# Designing a minibinder against limonene-1,2-epoxide hydrolase

The target was limonene-1,2-epoxide hydrolase: MAISAALDREALSVVEKLRDATNAHDLEAIVAQFSPAYINQTPAHPSRGFTGPHQVRENWRRILNAVPDLRAHIIRCATSGATVWSEWEMVGTRLDGQPHRMVGIVVFTVDTGLITEATFYLEPVQDRAGTVSAAVGSLLGDLAPSSEPAPSEGKPS

The starting binder had 63 residues: GISDFSPDARRAVEEAARRLRAGEDSDDVLDDLQEALAGSGDEEQNAIADWLLEEFGVVFGFF

The two are predicted to dock like this:
Amino acid sequence: MAISAALDREALSVVEKLRDATNAHDLEAIVAQFSPAYINQTPAHPSRGFTGPHQVRENWRRILNAVPDLRAHIIRCATSGATVWSEWEMVGTRLDGQPHRMVGIVVFTVDTGLITEATFYLEPVQDRAGTVSAAVGSLLGDLAPSSEPAPSEGKPS
Amino acid sequence: GISDFSPDARRAVEEAARRLRAGEDSDDVLDDLQEALAGSGDEEQNAIADWLLEEFGVVFGFF
């Protein structure tokens, strides 16, 4: 349907402008993509959520200063009307010399050429040694009811 | 400076600073700090974030 395809292209265009503004390190162009009524959600870290473009400006100002070589990549995405489901990677070098690498999904809602809502599932890459079997084993142990073995009361002596 | 933060925030920031100076992973330290500052207002959290960037070159309060 022509109207749905136009909405898809409009939503994607805004998200691509955000990527391009980020890669240009252009704070004003970044902030310009966000609605005055913007809602930022971080469901894995609920206390990091916020509203409004003022906090967008503060967050991105710090990120651009802290990671002067920051590059953002959209790995793949899909649109459904005004919603853009996008996989991102952000990479660079922090001022403390450590790598900055974030990967994950961001879901954007676009209305009237502006981002009105975004849900961030971006996390720092944890570069830890191990195998998937070991990681799954550790995770399953954490998910089991954590009753310490009560039977330490059983003796042996 | 750090003396301008509320007492609870100052204690949390001082602990984070000790851990960063000790070489702990900054992502872990800042995650714990974010939780400790859940009651702090936006203006204070922005001031703390600016201080951490200046002192340690790290990003606090992002994603």

The site combined a helical face, including target Arg48 and Arg62, with strands carrying target Met102, Phe120 and Leu122. The binder met it with helix 2, helix 3 and a C-terminal tail. All structures and binding outcomes here were computed rather than measured. Each candidate was made from the best design so far, called the reference, and compared with it.

## Helix 3 and the loop before helix 2

The first candidate had glutamine in place of Asp42, a helix 3 residue that only grazed target Gln55. Its predicted grip was tighter than before, and it became the reference. Gln42 packed against Gln55, probably helped by its longer reach, although binder Phe63 lost contact with target Arg48 and Met102.

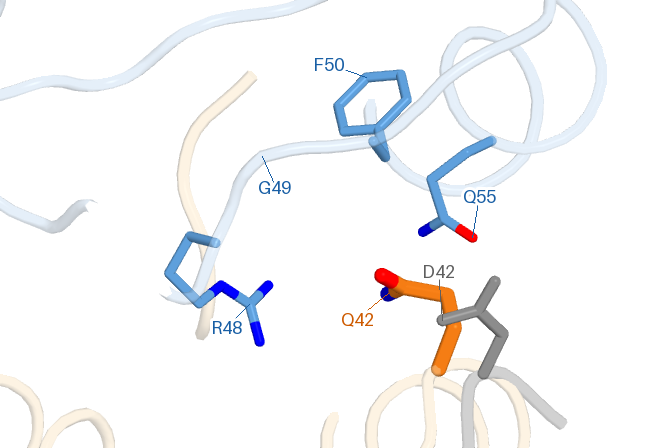
Glutamine in place of Asp42 near target Phe50 and Gln55, with the old side chain gray, the new one orange and target residues blue. Dashes in these pictures mark polar contacts in a single prediction; the description keeps to bonds found in a majority of the models.

Next came asparagine in place of Asp25, a loop residue with no lasting target contact. With this edit, predicted binding stayed about the same, and the reference stood. Asn25 found no partner either, so the charge there seemed to matter little.

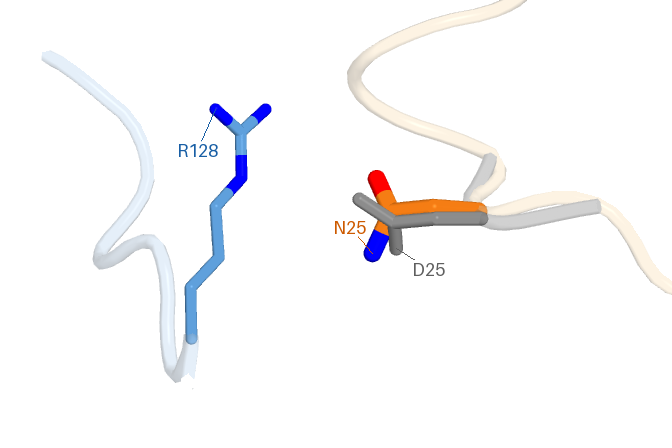
Asparagine in place of Asp25, with target Arg128.

## The tail and the flanking helices

One candidate paired glycine in place of Ala49, which lay against target Arg62, with leucine in place of binder Phe62, which lay against target Met102. Modelled binding improved, and both edits were carried forward. Gly49 hardly reached the arginine, while Leu62 touched target His100 as well as Met102, and binder Val59 gained packing on target Ala66. The tail may have settled better, but neither edit was tested alone.

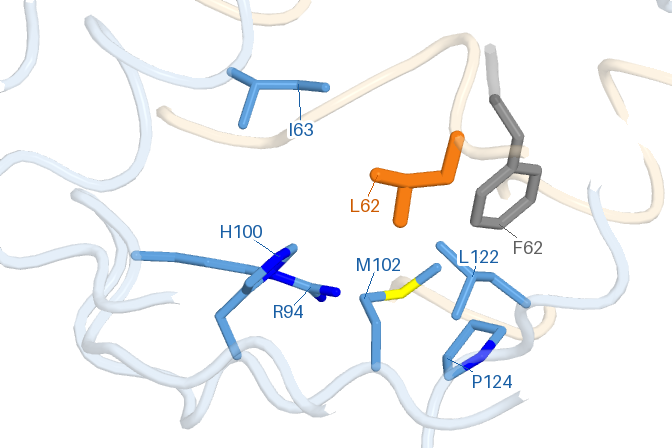
Leucine in place of Phe62, near target His100, Met102 and Leu122.

Tyrosine in place of Asp27 was tried with aspartate in place of Leu62. Asp27 had formed a salt bridge with target Arg94 and touched Pro124; Leu62 had packed on target His100 and Met102. This variant was no different from the reference in predicted binding and was set aside. Tyr27 hydrogen-bonded to the backbone of target Pro99 and packed on Pro124 and Gln126. Asp62 lay against target Arg48, its backbone bonding to Asn59. New contacts plausibly balanced those lost.

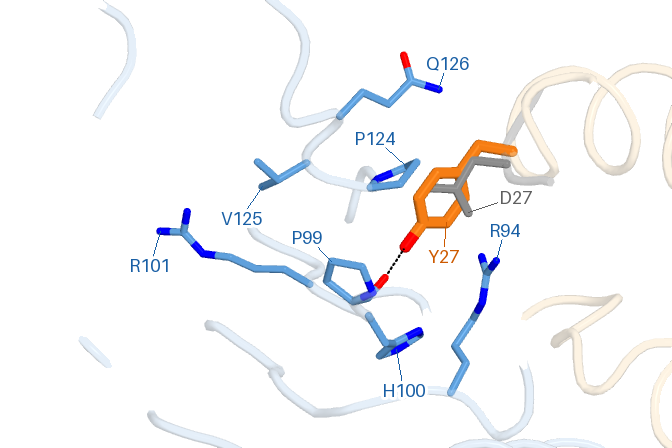
Tyrosine in place of Asp27, near target Arg94, Pro99, Pro124 and Gln126.

Another pair was glutamine in place of Asp28, the salt-bridge partner of target Arg128, and methionine in place of Val59, which rested on target Ile63 and Ala66. Predicted affinity was far lower than the reference's, and both were dropped. Gln28 had no steady partner. Met59 also reached target Val67, but binder Leu62 left target His100 and Met102, and binder Asn46 lost a hydrogen bond to target Arg62. The missing charge, a crowded tail or both could have been responsible.

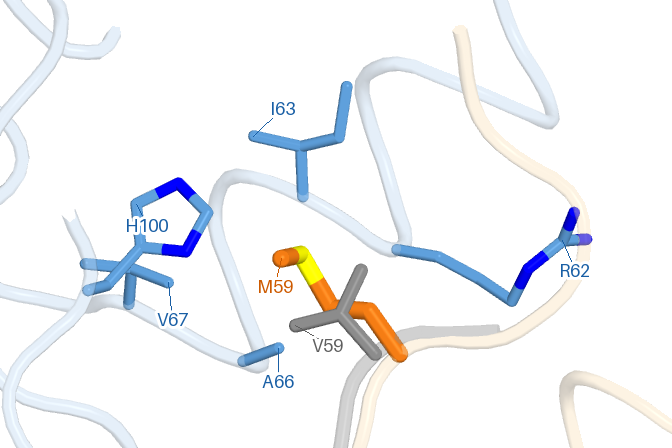
Methionine in place of Val59, near target Ile63, Ala66 and Val67.

## Around target Arg62

Asparagine in place of the unengaged Asp25 returned, now with isoleucine in place of Gly49, which just brushed target Arg62. The modelled grip was far looser, and the pair was discarded. No reliable pose emerged. Since Asn25 had been neutral earlier, suspicion fell on Ile49, whose branched side chain may not have fitted so close to the arginine.

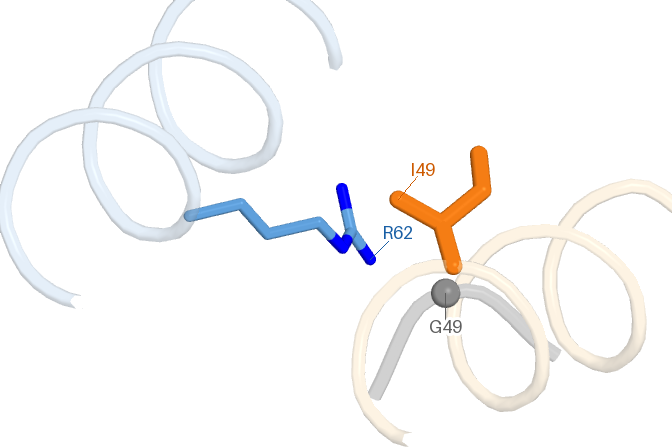
Isoleucine in place of Gly49, with target Arg62.

The next edit was aspartate in place of Leu53, a helix 3 residue packed on target Arg62 and Ala66. With it, predicted binding weakened greatly, and leucine stayed. The complex could not be modelled with confidence. A nearby arginine might seem to invite an acid, but this position probably needed a nonpolar surface against the arginine's carbon chain and the alanine.

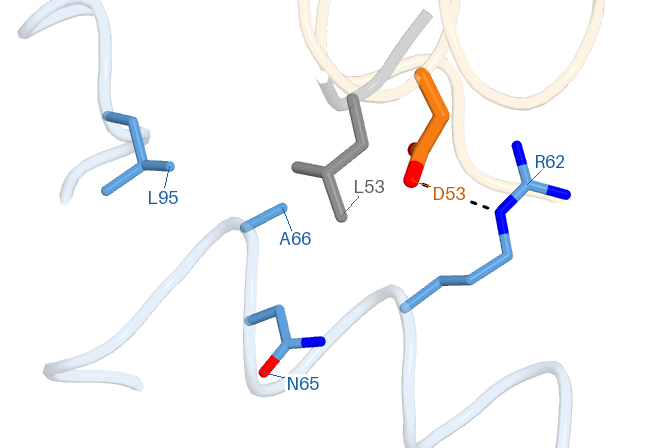
Aspartate in place of Leu53, near target Arg62, Asn65 and Ala66.

A broader candidate had alanine in place of Ser26, glutamate in place of Asp31, leucine in place of Gln34 and methionine in place of Leu53. Ser26 had hydrogen-bonded to target Arg94, Asp31 had formed a salt bridge with target Arg48, Gln34 had packed on that arginine, and Leu53 on target Arg62 and Ala66. Computed binding worsened sharply, and none was kept. Leu34 and Met53 preserved the packing, with Met53 adding target Asn65, but Ala26 and Glu31 only skimmed their arginines. The lost polar bonds were a likely cost, though no single edit could be blamed.

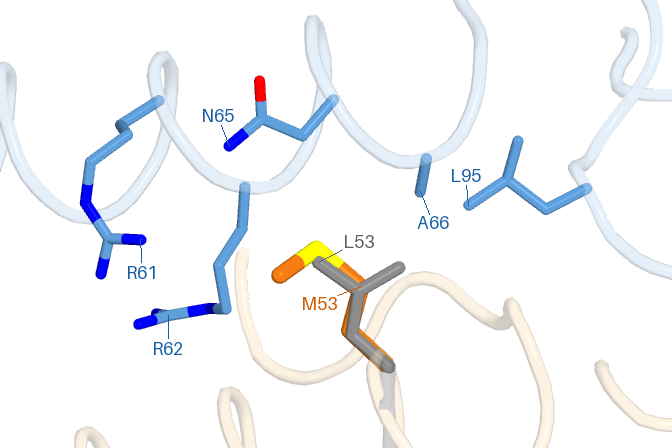
Methionine in place of Leu53, near target Arg62, Asn65 and Ala66.

## The tail and the target's strands

The following candidate had tryptophan in place of Gln34, arginine in place of Gln45, and tyrosine in place of both Leu62 and Phe63. Gln34 had touched target Arg48, and Gln45 nothing consistently. Leu62 had packed on target His100 and Met102, and Phe63 on target Trp60, Phe120 and Leu122. This variant was a stronger predicted binder and became the reference.

Trp34 lay on target Arg48, and Arg45 grazed target Ser47. Tyr62 packed on target Met102, and Tyr63 on target Phe120 and Leu122. The backbone of binder Asn46 gained a hydrogen bond to target Arg62. An indole ring suits an arginine's flat face, but the contacts did not reveal which edit helped.

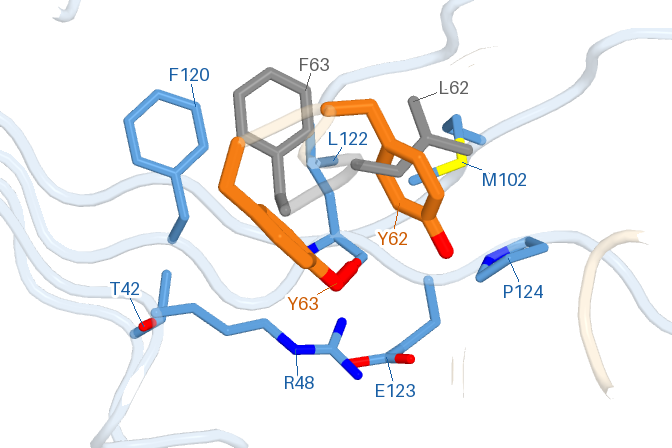
Tyrosines in place of Leu62 and Phe63, near target Arg48, Met102, Phe120 and Leu122.

Then came proline in place of Gly61, a tail residue without a steady partner. Predicted affinity was higher, and this became the reference. Pro61 packed on target Met102. Elsewhere, binder Trp34 and Glu35 gained hydrogen bonds to target Ser47, while binder Ser26 lost its bond to target Arg94. Proline restricts the backbone, so it may have steadied the tail while supplying nonpolar contact.

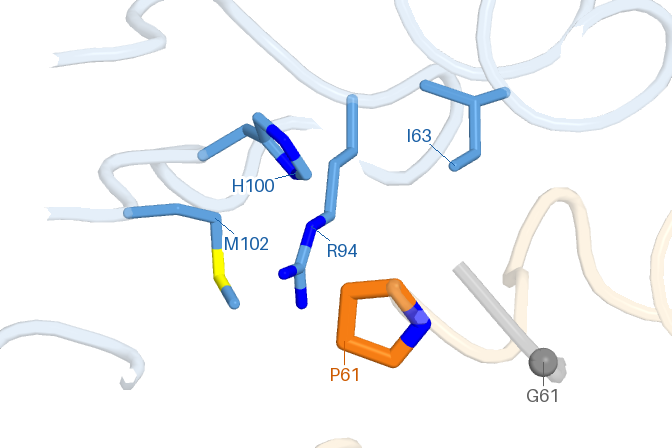
Proline in place of Gly61 near target His100 and Met102, with the old binder laid onto the new pose.

Tryptophan in place of Tyr63 changed a residue that by now packed among target Trp60, Ile63, Met90, Met102, Phe120 and Leu122 and hydrogen-bonded to His100. The predicted grip was looser, so tyrosine remained. Trp63 reached target Trp88 and made a backbone bond to Asn40, but gave up Ile63, Met102 and His100. Helix 2 also lost some contact with target Ser47. The larger ring, lacking a hydroxyl, probably fitted this pocket less well.

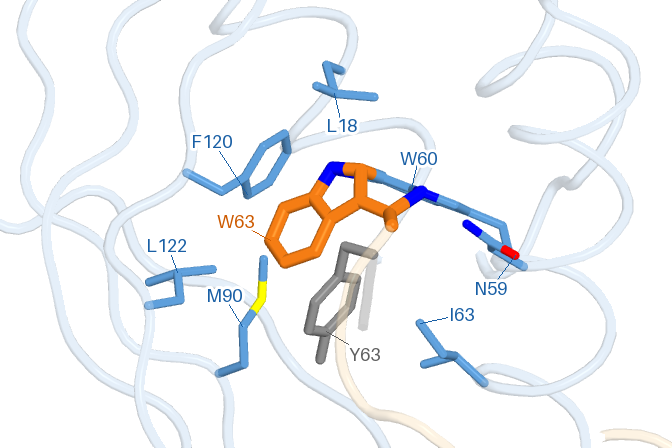
Tryptophan in place of Tyr63, near target Trp60, Met90, Phe120 and Leu122.

Valine in place of Glu24, a loop residue with no regular target contact, accompanied phenylalanine in place of Pro61, which touched target Met102. With these edits, modelled binding weakened greatly, and the reference held. Val24 remained unengaged. Phe61 lay instead on target Asn59 and Arg62, and helix 2 lost its hydrogen bonds to target Ser47. A rearranged tail was a plausible cause, although an effect of Val24 could not be excluded.

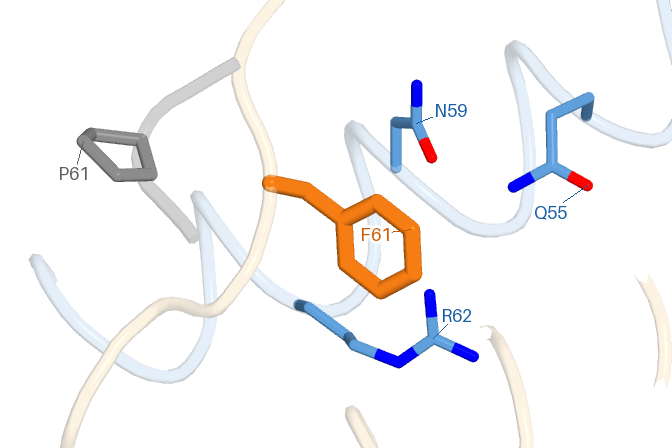
Phenylalanine in place of Pro61 near target Asn59 and Arg62, with the old binder laid onto the new pose.

## Along the target's helical face

Lysine in place of Asn46 altered a helix 3 residue that hydrogen-bonded to target Gln55 and Arg62 and packed on Glu58. Predicted binding worsened severely, and the edit was rejected. No trustworthy pose was found. Lysine probably could not reproduce the short amide's bonds, and it would have brought positive charge near target Arg61 and Arg62.

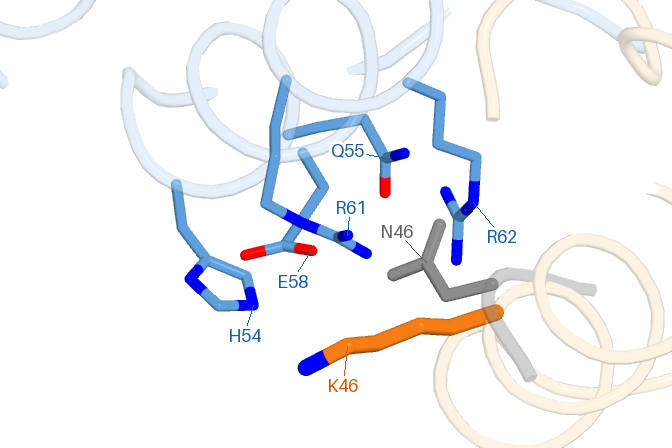
Lysine in place of Asn46, near target Gln55, Glu58, Arg61 and Arg62.

Another candidate had proline in place of Val59, which then touched target Arg62, Ile63 and Ala66. It matched the reference in predicted binding and was not adopted. The pose shifted, with Pro59 on target Ile63, Ala66 and Arg94. The backbones of binder Gly57 and Phe60 bonded to target Leu95 and Arg62, respectively, while binder Trp34 left target Ser47. Gains and losses apparently cancelled.

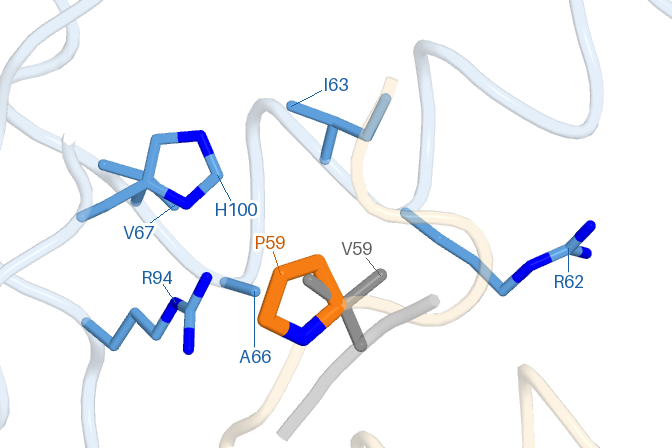
Proline in place of Val59, near target Ile63, Ala66 and Arg94.

Alanine in place of Leu53 shortened a side chain packed on target Arg62, Asn65 and Ala66. Predicted affinity was lower, and leucine was retained. Ala53 made no lasting contact, and binder Asn46 stopped packing on target Arg62. Being nonpolar was apparently not enough without the length to reach the target.

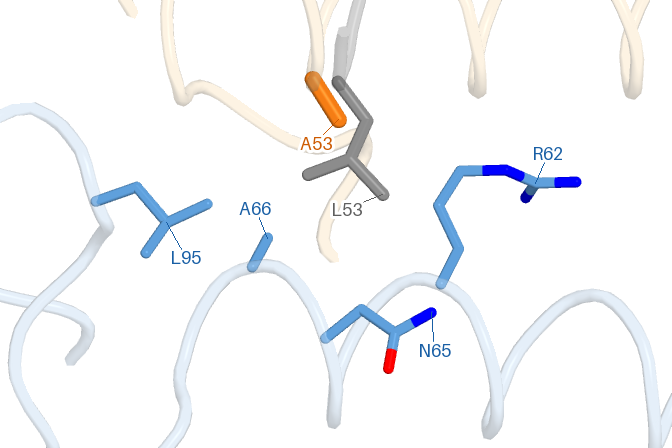
Alanine in place of Leu53, near target Arg62, Asn65 and Ala66.

Threonine in place of Val59 was combined with leucine in place of Phe60. Val59 had rested on target Arg62, Ile63 and Ala66, while Phe60 had only grazed Ile63. The computed grip was looser, and neither was kept. Thr59 retained valine's partners and Leu60 touched target Arg48, but binder Trp34 lost its hold on target Ser47. A hydroxyl may have suited the largely nonpolar patch poorly, though the edits were not separated.

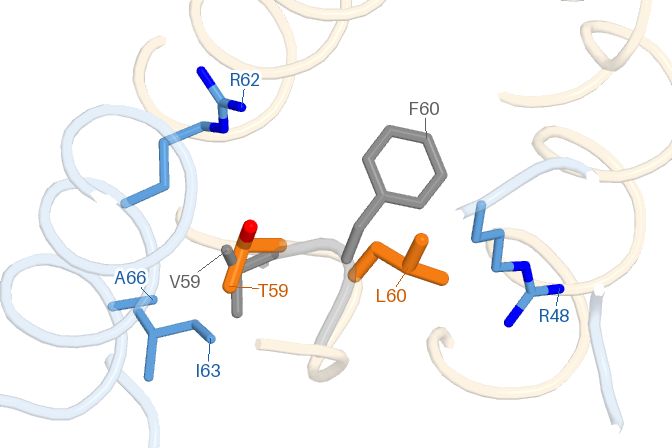
Threonine in place of Val59 and leucine in place of Phe60, near target Arg48, Arg62, Ile63 and Ala66.

## The whole interface

The best design overall was the reference established by proline in place of Gly61: GISDFSPDARRAVEEAARRLRAGEDSDDVLDDLWEALAGSGQEERNAIGDWLLEEFGVVFPYY

It carried Trp34, Gln42, Arg45, Gly49, Pro61, Tyr62 and Tyr63. Its interface was modelled with confidence, and its predicted binding was far better than the starting binder's.

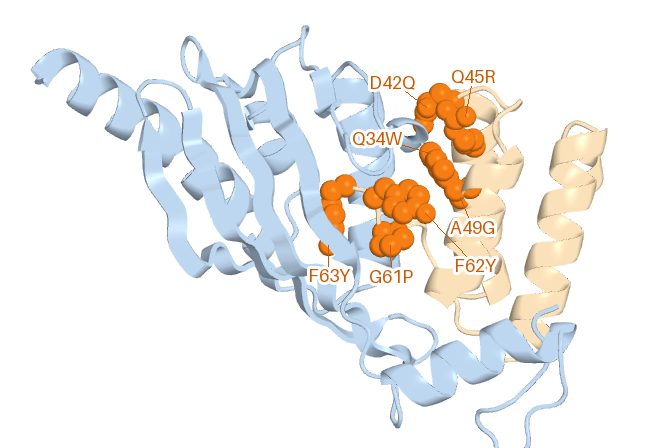
The final complex, with the target pale blue, the binder pale orange and side chains that differ from the start as orange spheres.

On helix 3, the predictions favored amides at binder positions 42 and 46 for target Gln55 and Arg62, a small residue at 49, and leucine at 53 against target Arg62 and Ala66. In the tail, they favored a compact nonpolar residue at 59, proline at 61 against target Met102, and tyrosine over tryptophan at 63, in the hydrophobic pocket beside target His100. Position 62 appeared more tolerant.

The favored design also matched binder Asp27, Asp28, Asp31 and Asp50 to target arginines and set binder Trp34 against target Ser47 and Arg48, though none of these was tested alone. The predictions argued against lysine at 46 and against an acidic or very short side chain at 53. Less certainly, because those edits came in groups, they argued against bulk at 49, 59 or 61 and against giving up the salt bridges of Asp28 and Asp31.